The target was a PB1 domain-containing protein from Lamiales.

Target sequence: MERHNSNLNNGNKVKLLCSYGGKILSRPTDHQLTYVGGDTKILAVDRTVKFSEIAAKLNSLCNRNDSSEISLKYQLPGEDLDALVSLIDDDDVEHMMVEYERMQRISTKPTRLRIFIFDISGPPLRR

Starting binder sequence: DRMARLFGKMIRRMENPDLTRAADALVDFIRRGGRLEDFERELERALESLNEHEQRILRRRRDFGVDAIEEARRNQ

All structures and binding effects described here came from computation rather than measurement.

## Round 1

Mutating binder methionine 3 to arginine and arginine 45 to alanine was predicted to improve binding. Neither position, in helices 1 and 3 respectively, held a lasting target contact before or after, and Arg3 lay near the like-charged target Arg102. The contacts did not explain the gain. Both mutations were carried forward.

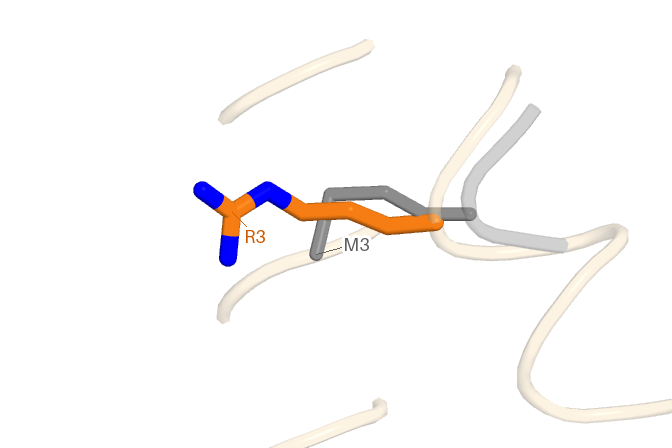
Methionine 3 to arginine, with the old side chain gray and the new one orange; target residues, blue in these close-ups, are too distant to appear here. These views use one predicted model apiece and draw its polar contacts as dashes; the description keeps to bonds found in a majority of the models.

## Round 2

With arginine 2 changed to lysine and phenylalanine 7 to histidine, predicted binding was much weaker. In helix 1, Arg2 had formed a salt bridge with target Glu94, while Phe7 had no regular partner. The variant could not be placed reliably, and the two effects could not be separated.

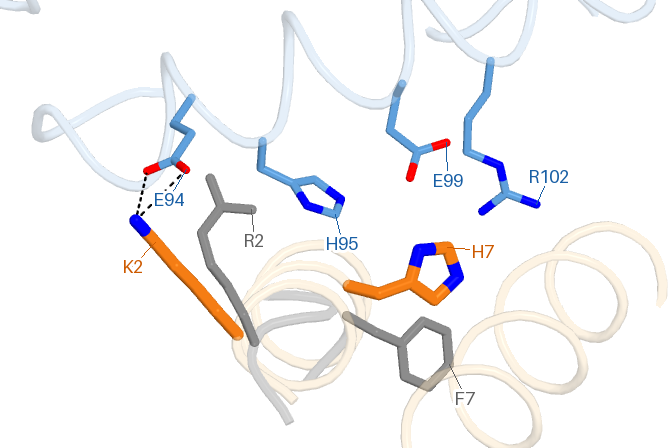
Arginine 2 to lysine and phenylalanine 7 to histidine, with target Glu94, His95, Glu99 and Arg102.

## Round 3

Changing glutamate 15 to serine was predicted to impair binding. This loop residue had only grazed target Ser86, too little contact to explain why the modelled complex became uncertain.

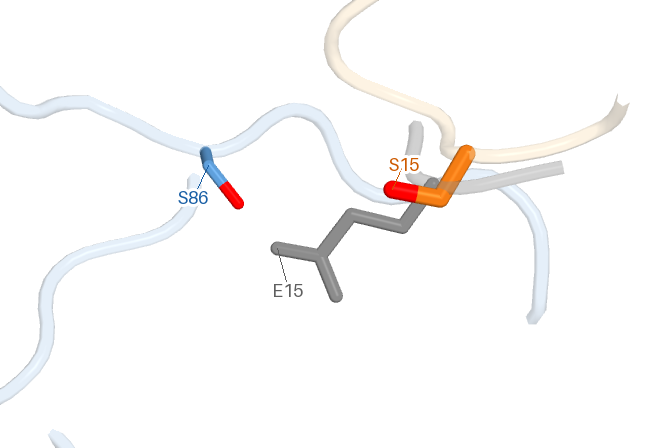
Glutamate 15 to serine, with target Ser86.

## Round 4

Arginine 13 to lysine, methionine 14 to aspartate and phenylalanine 64 to isoleucine were together strongly disfavored by the calculation, which found no dependable binding mode. In helix 1, Arg13 had formed salt bridges with target Asp89 and Asp92, backbone hydrogen bonds with Ser86, and close contacts with Val85 and Ile88. Met14 had rested against target Val85, and Phe64, in helix 4, against His95, Val98, Glu99 and Arg102. Lysine offers fewer hydrogen bonds, aspartate adds charge beside a nonpolar residue, and isoleucine covers less surface, so any of the three may have contributed.

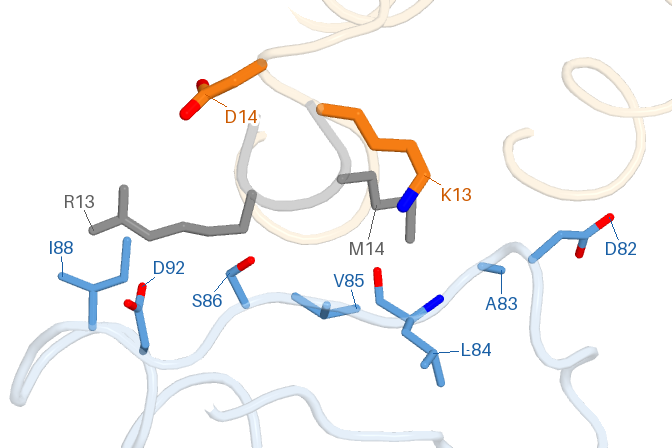
Arginine 13 to lysine and methionine 14 to aspartate, overlaid on the earlier pose, with target Asp82 to Ser86, Ile88 and Asp92.

## Round 5

Predicted binding fell sharply when phenylalanine 7 was mutated to threonine, and the binder's placement became unreliable. Since Phe7 had made no persistent target contact, its ring may instead have supported the binder's own fold, which would also fit round 2.

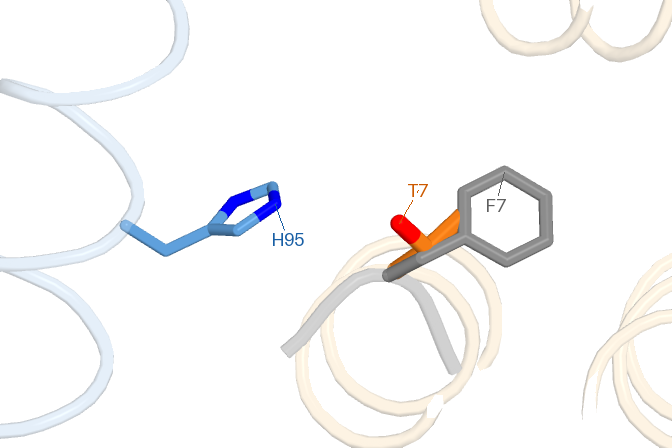
Phenylalanine 7 to threonine, overlaid on the earlier pose, with target His95.

## Round 6

Mutating glutamate 54 to phenylalanine and aspartate 63 to glutamine was predicted to weaken binding greatly. In helix 4, Glu54 had lacked a stable target partner and Asp63 had only brushed target Arg102. These sparse contacts did not account for the lack of a well-defined complex.

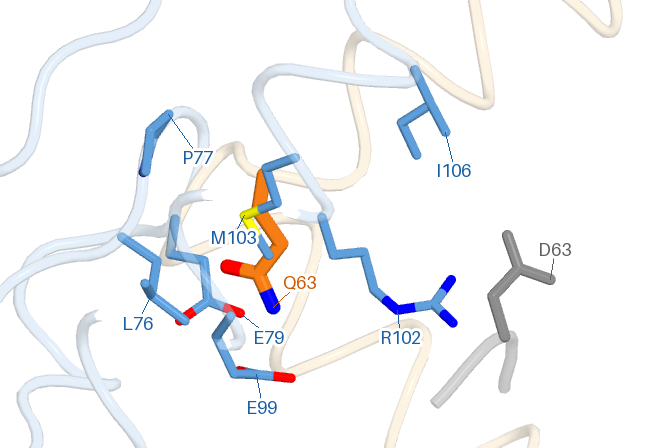
Aspartate 63 to glutamine, overlaid on the earlier pose, with nearby target residues including Glu99, Arg102 and Met103.

## Round 7

The combination of arginine 2 to glutamine, glutamate 54 to methionine and arginine 61 to lysine reduced predicted binding. Neutral Gln2 lost the salt bridge to target Glu94, and position 54 still had no partner. In helix 4, Arg61 had bridged target Glu79 and Glu99, whereas Lys61 only skimmed Leu76 and Glu99. Binder Asp67 also lost its salt bridge to target Arg102. The missing charge pairs probably mattered, although no mutation was isolated.

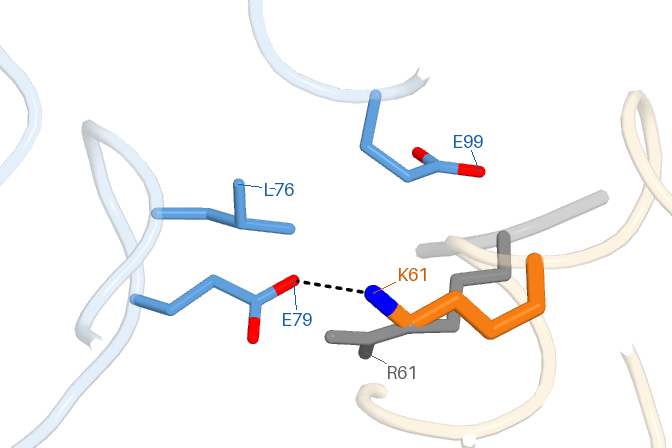
Arginine 61 to lysine, with target Leu76, Glu79 and Glu99.

## Round 8

The calculation strongly disfavored glutamate 15 to proline and left the binder's position unresolved. The marginal contact of Glu15 with target Ser86 explained little. Because serine had also fared poorly, glutamate may have helped through its charge or by shaping the loop.

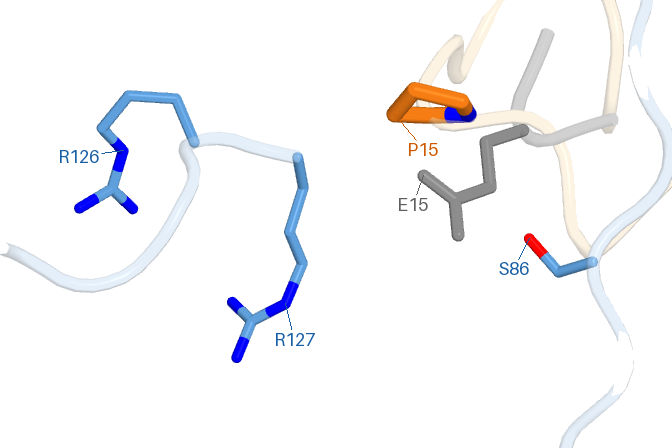
Glutamate 15 to proline, with target Ser86, Arg126 and Arg127.

## Round 9

Predicted binding was weaker after methionine 10 was changed to isoleucine. From helix 1, Met10 had lain against target Val85 and His95. Ile10 kept Val85 but exchanged His95 for Leu76 and Glu99, suggesting that a branched side chain fitted less well than flexible methionine.

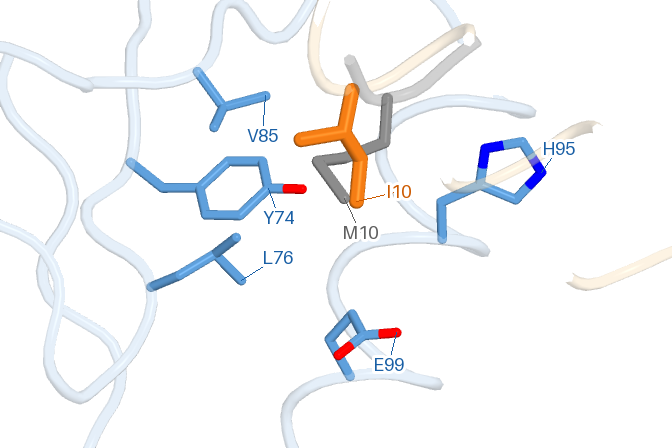
Methionine 10 to isoleucine, with target Tyr74, Leu76, Val85, His95 and Glu99.

## Round 10

Methionine 10 to lysine was predicted to impair binding severely, and no trustworthy arrangement emerged. Lysine is also long and flexible, but its charge was probably costly in the partly nonpolar site by target Val85 and His95.

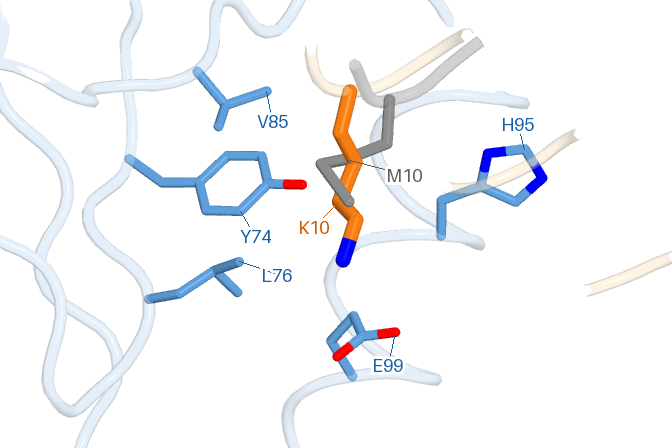
Methionine 10 to lysine, with target Tyr74, Leu76, Val85, His95 and Glu99.

## Round 11

With methionine 10 mutated to valine, glutamate 15 to serine and phenylalanine 64 to glutamine, predicted binding was greatly reduced and the docking was uncertain. Valine may have been too short to span target Val85 and His95, and glutamine lacked the ring that had covered target Val98 and its neighbors. Ser15 had already been disfavored alone, so the loss could not be assigned to one mutation.

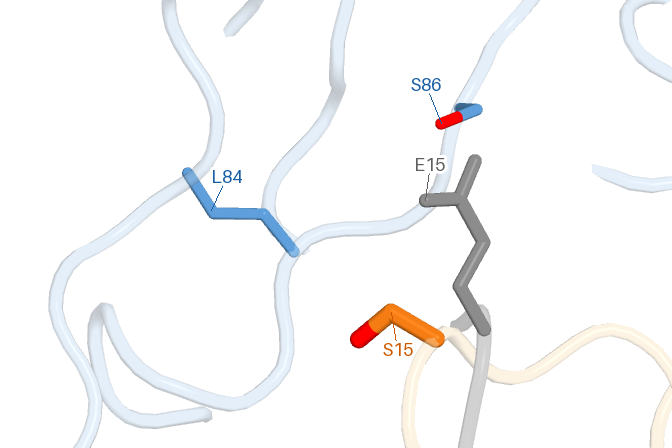
Glutamate 15 to serine, overlaid on the earlier pose, with target Leu84 and Ser86.

## Round 12

Changing aspartate 63 to glycine was predicted to strengthen binding. Both residues made only glancing contact with target Arg102, so the reason was unclear, although the aspartate side chain appeared dispensable. Gly63 joined the best design so far.

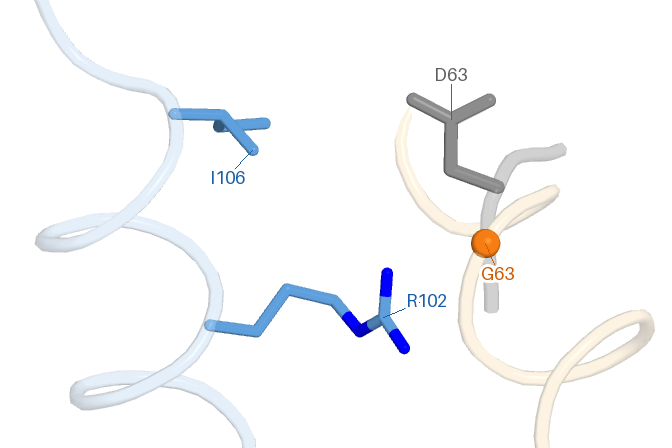
Aspartate 63 to glycine, with target Arg102 and Ile106.

## Round 13

Isoleucine 57 to aspartate made predicted binding far weaker, with no convincing placement of the binder. Ile57, in helix 4, had sat against target Ala83. Aspartate probably removed this nonpolar contact while bringing negative charge toward an already acidic target loop.

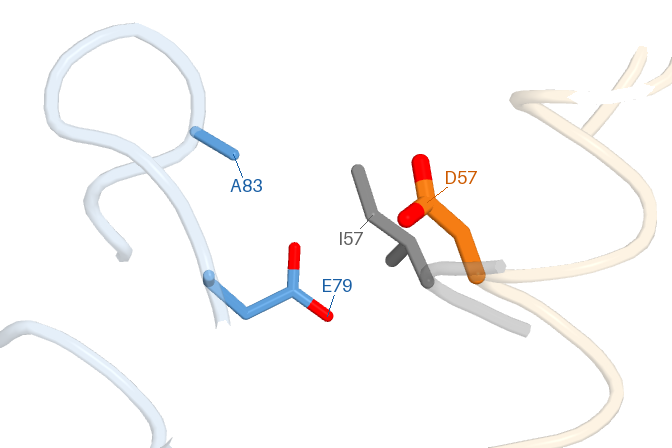
Isoleucine 57 to aspartate, with target Glu79 and Ala83.

## Round 14

Together, histidine 53 to serine, glycine 65 to leucine and alanine 72 to glutamine were predicted to improve binding substantially. All lay in helix 4. The smaller Ser53 kept the hydrogen bond to target Asp82 without the ring's close packing, and positions 65 and 72 had no consistent target contact before or after. Binder Arg13 gained contact with target Val85, while binder Phe64 lost contact with Glu99. Leucine may have stabilized the helix relative to glycine, but no mutation could be credited individually. All three were retained.

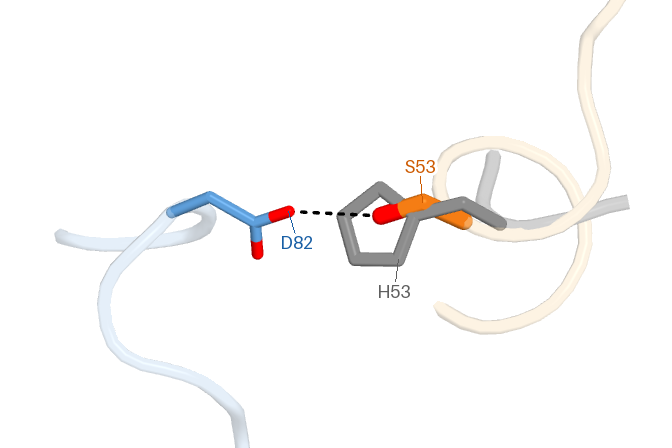
Histidine 53 to serine, with target Asp82.

## Round 15

Against the best design so far, leucine 6 to isoleucine was strongly disfavored by the calculation. Leu6, in helix 1, had leaned on target Asp91, whereas Ile6 met His95. Binder Arg2 lost its salt bridge to target Glu94, and binder Lys9 and Phe64 lost packing against Asp91 and His95, respectively. The altered branching may have unsettled the helix against the target.

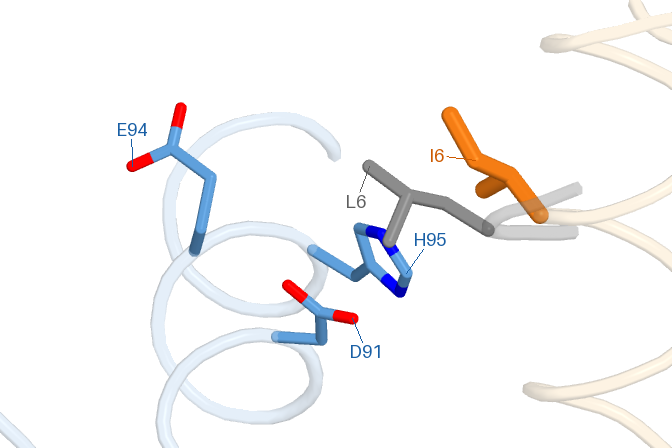
Leucine 6 to isoleucine, with target Asp91, Glu94 and His95.

## Round 16

Predicted binding was much weaker with leucine 6 mutated to tyrosine. The ring left target Asp91 for His95 and hydrogen-bonded to Glu99, and the binder shifted. New hydrogen bonds joined binder Glu15 to target Ser86 and binder Arg60 to the target Gly78 backbone. However, binder Arg2 and Arg5 lost their salt bridges to target Glu94 and Asp91, and binder Lys9 no longer lay against Asp91. As with isoleucine, leucine's shape seemed necessary to keep these neighbors aligned.

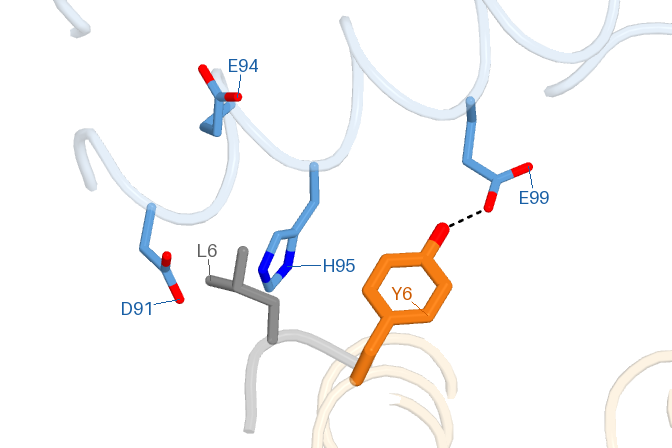
Leucine 6 to tyrosine, with target Asp91, Glu94, His95 and Glu99.

## Final design and target preferences

The best design overall came from round 14 and carried Arg3, Ala45, Ser53, Gly63, Leu65 and Gln72. Its interface was modelled with confidence, and its predicted binding was much stronger than that of the starting design.

Final binder sequence: DRRARLFGKMIRRMENPDLTRAADALVDFIRRGGRLEDFERELEAALESLNESEQRILRRRRGFLVDAIEEQRRNQ

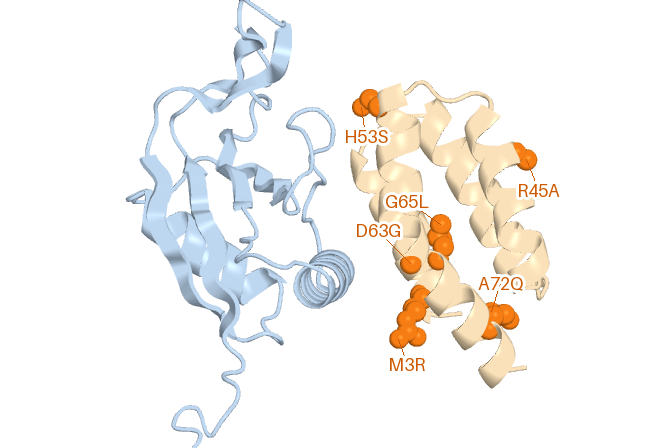
The final complex, with the target pale blue, the binder pale orange and side chains that differ from the start as orange spheres.

The predictions favored a binder that met this acidic surface with positive side chains from helices 1 and 4. Binder Arg2 paired with target Glu94, Arg5 with Asp91, Lys9 with Asp89 and Asp91, and Arg13 with Asp89 and Asp92. Further along, binder Arg56 paired with target Asp80, Arg60 with Glu79, and Arg61 with Glu79 and Glu99. A small hydrogen-bonding residue at binder position 53 sufficed for target Asp82, while target Arg102 was met by binder Asp67 and the Gly63 backbone.

Among these polar contacts, the calculations favored well-fitted nonpolar side chains: leucine at 6, methionine at 10 and isoleucine at 57. Met14 and Phe64 also supplied packing, but were changed only in combinations. The predictions argued against charge at 10, aspartate at 57, isoleucine or tyrosine at 6, and combinations that replaced salt-bridging arginines, even with lysine. They also favored keeping Phe7 and Glu15, despite their minimal contact with the target.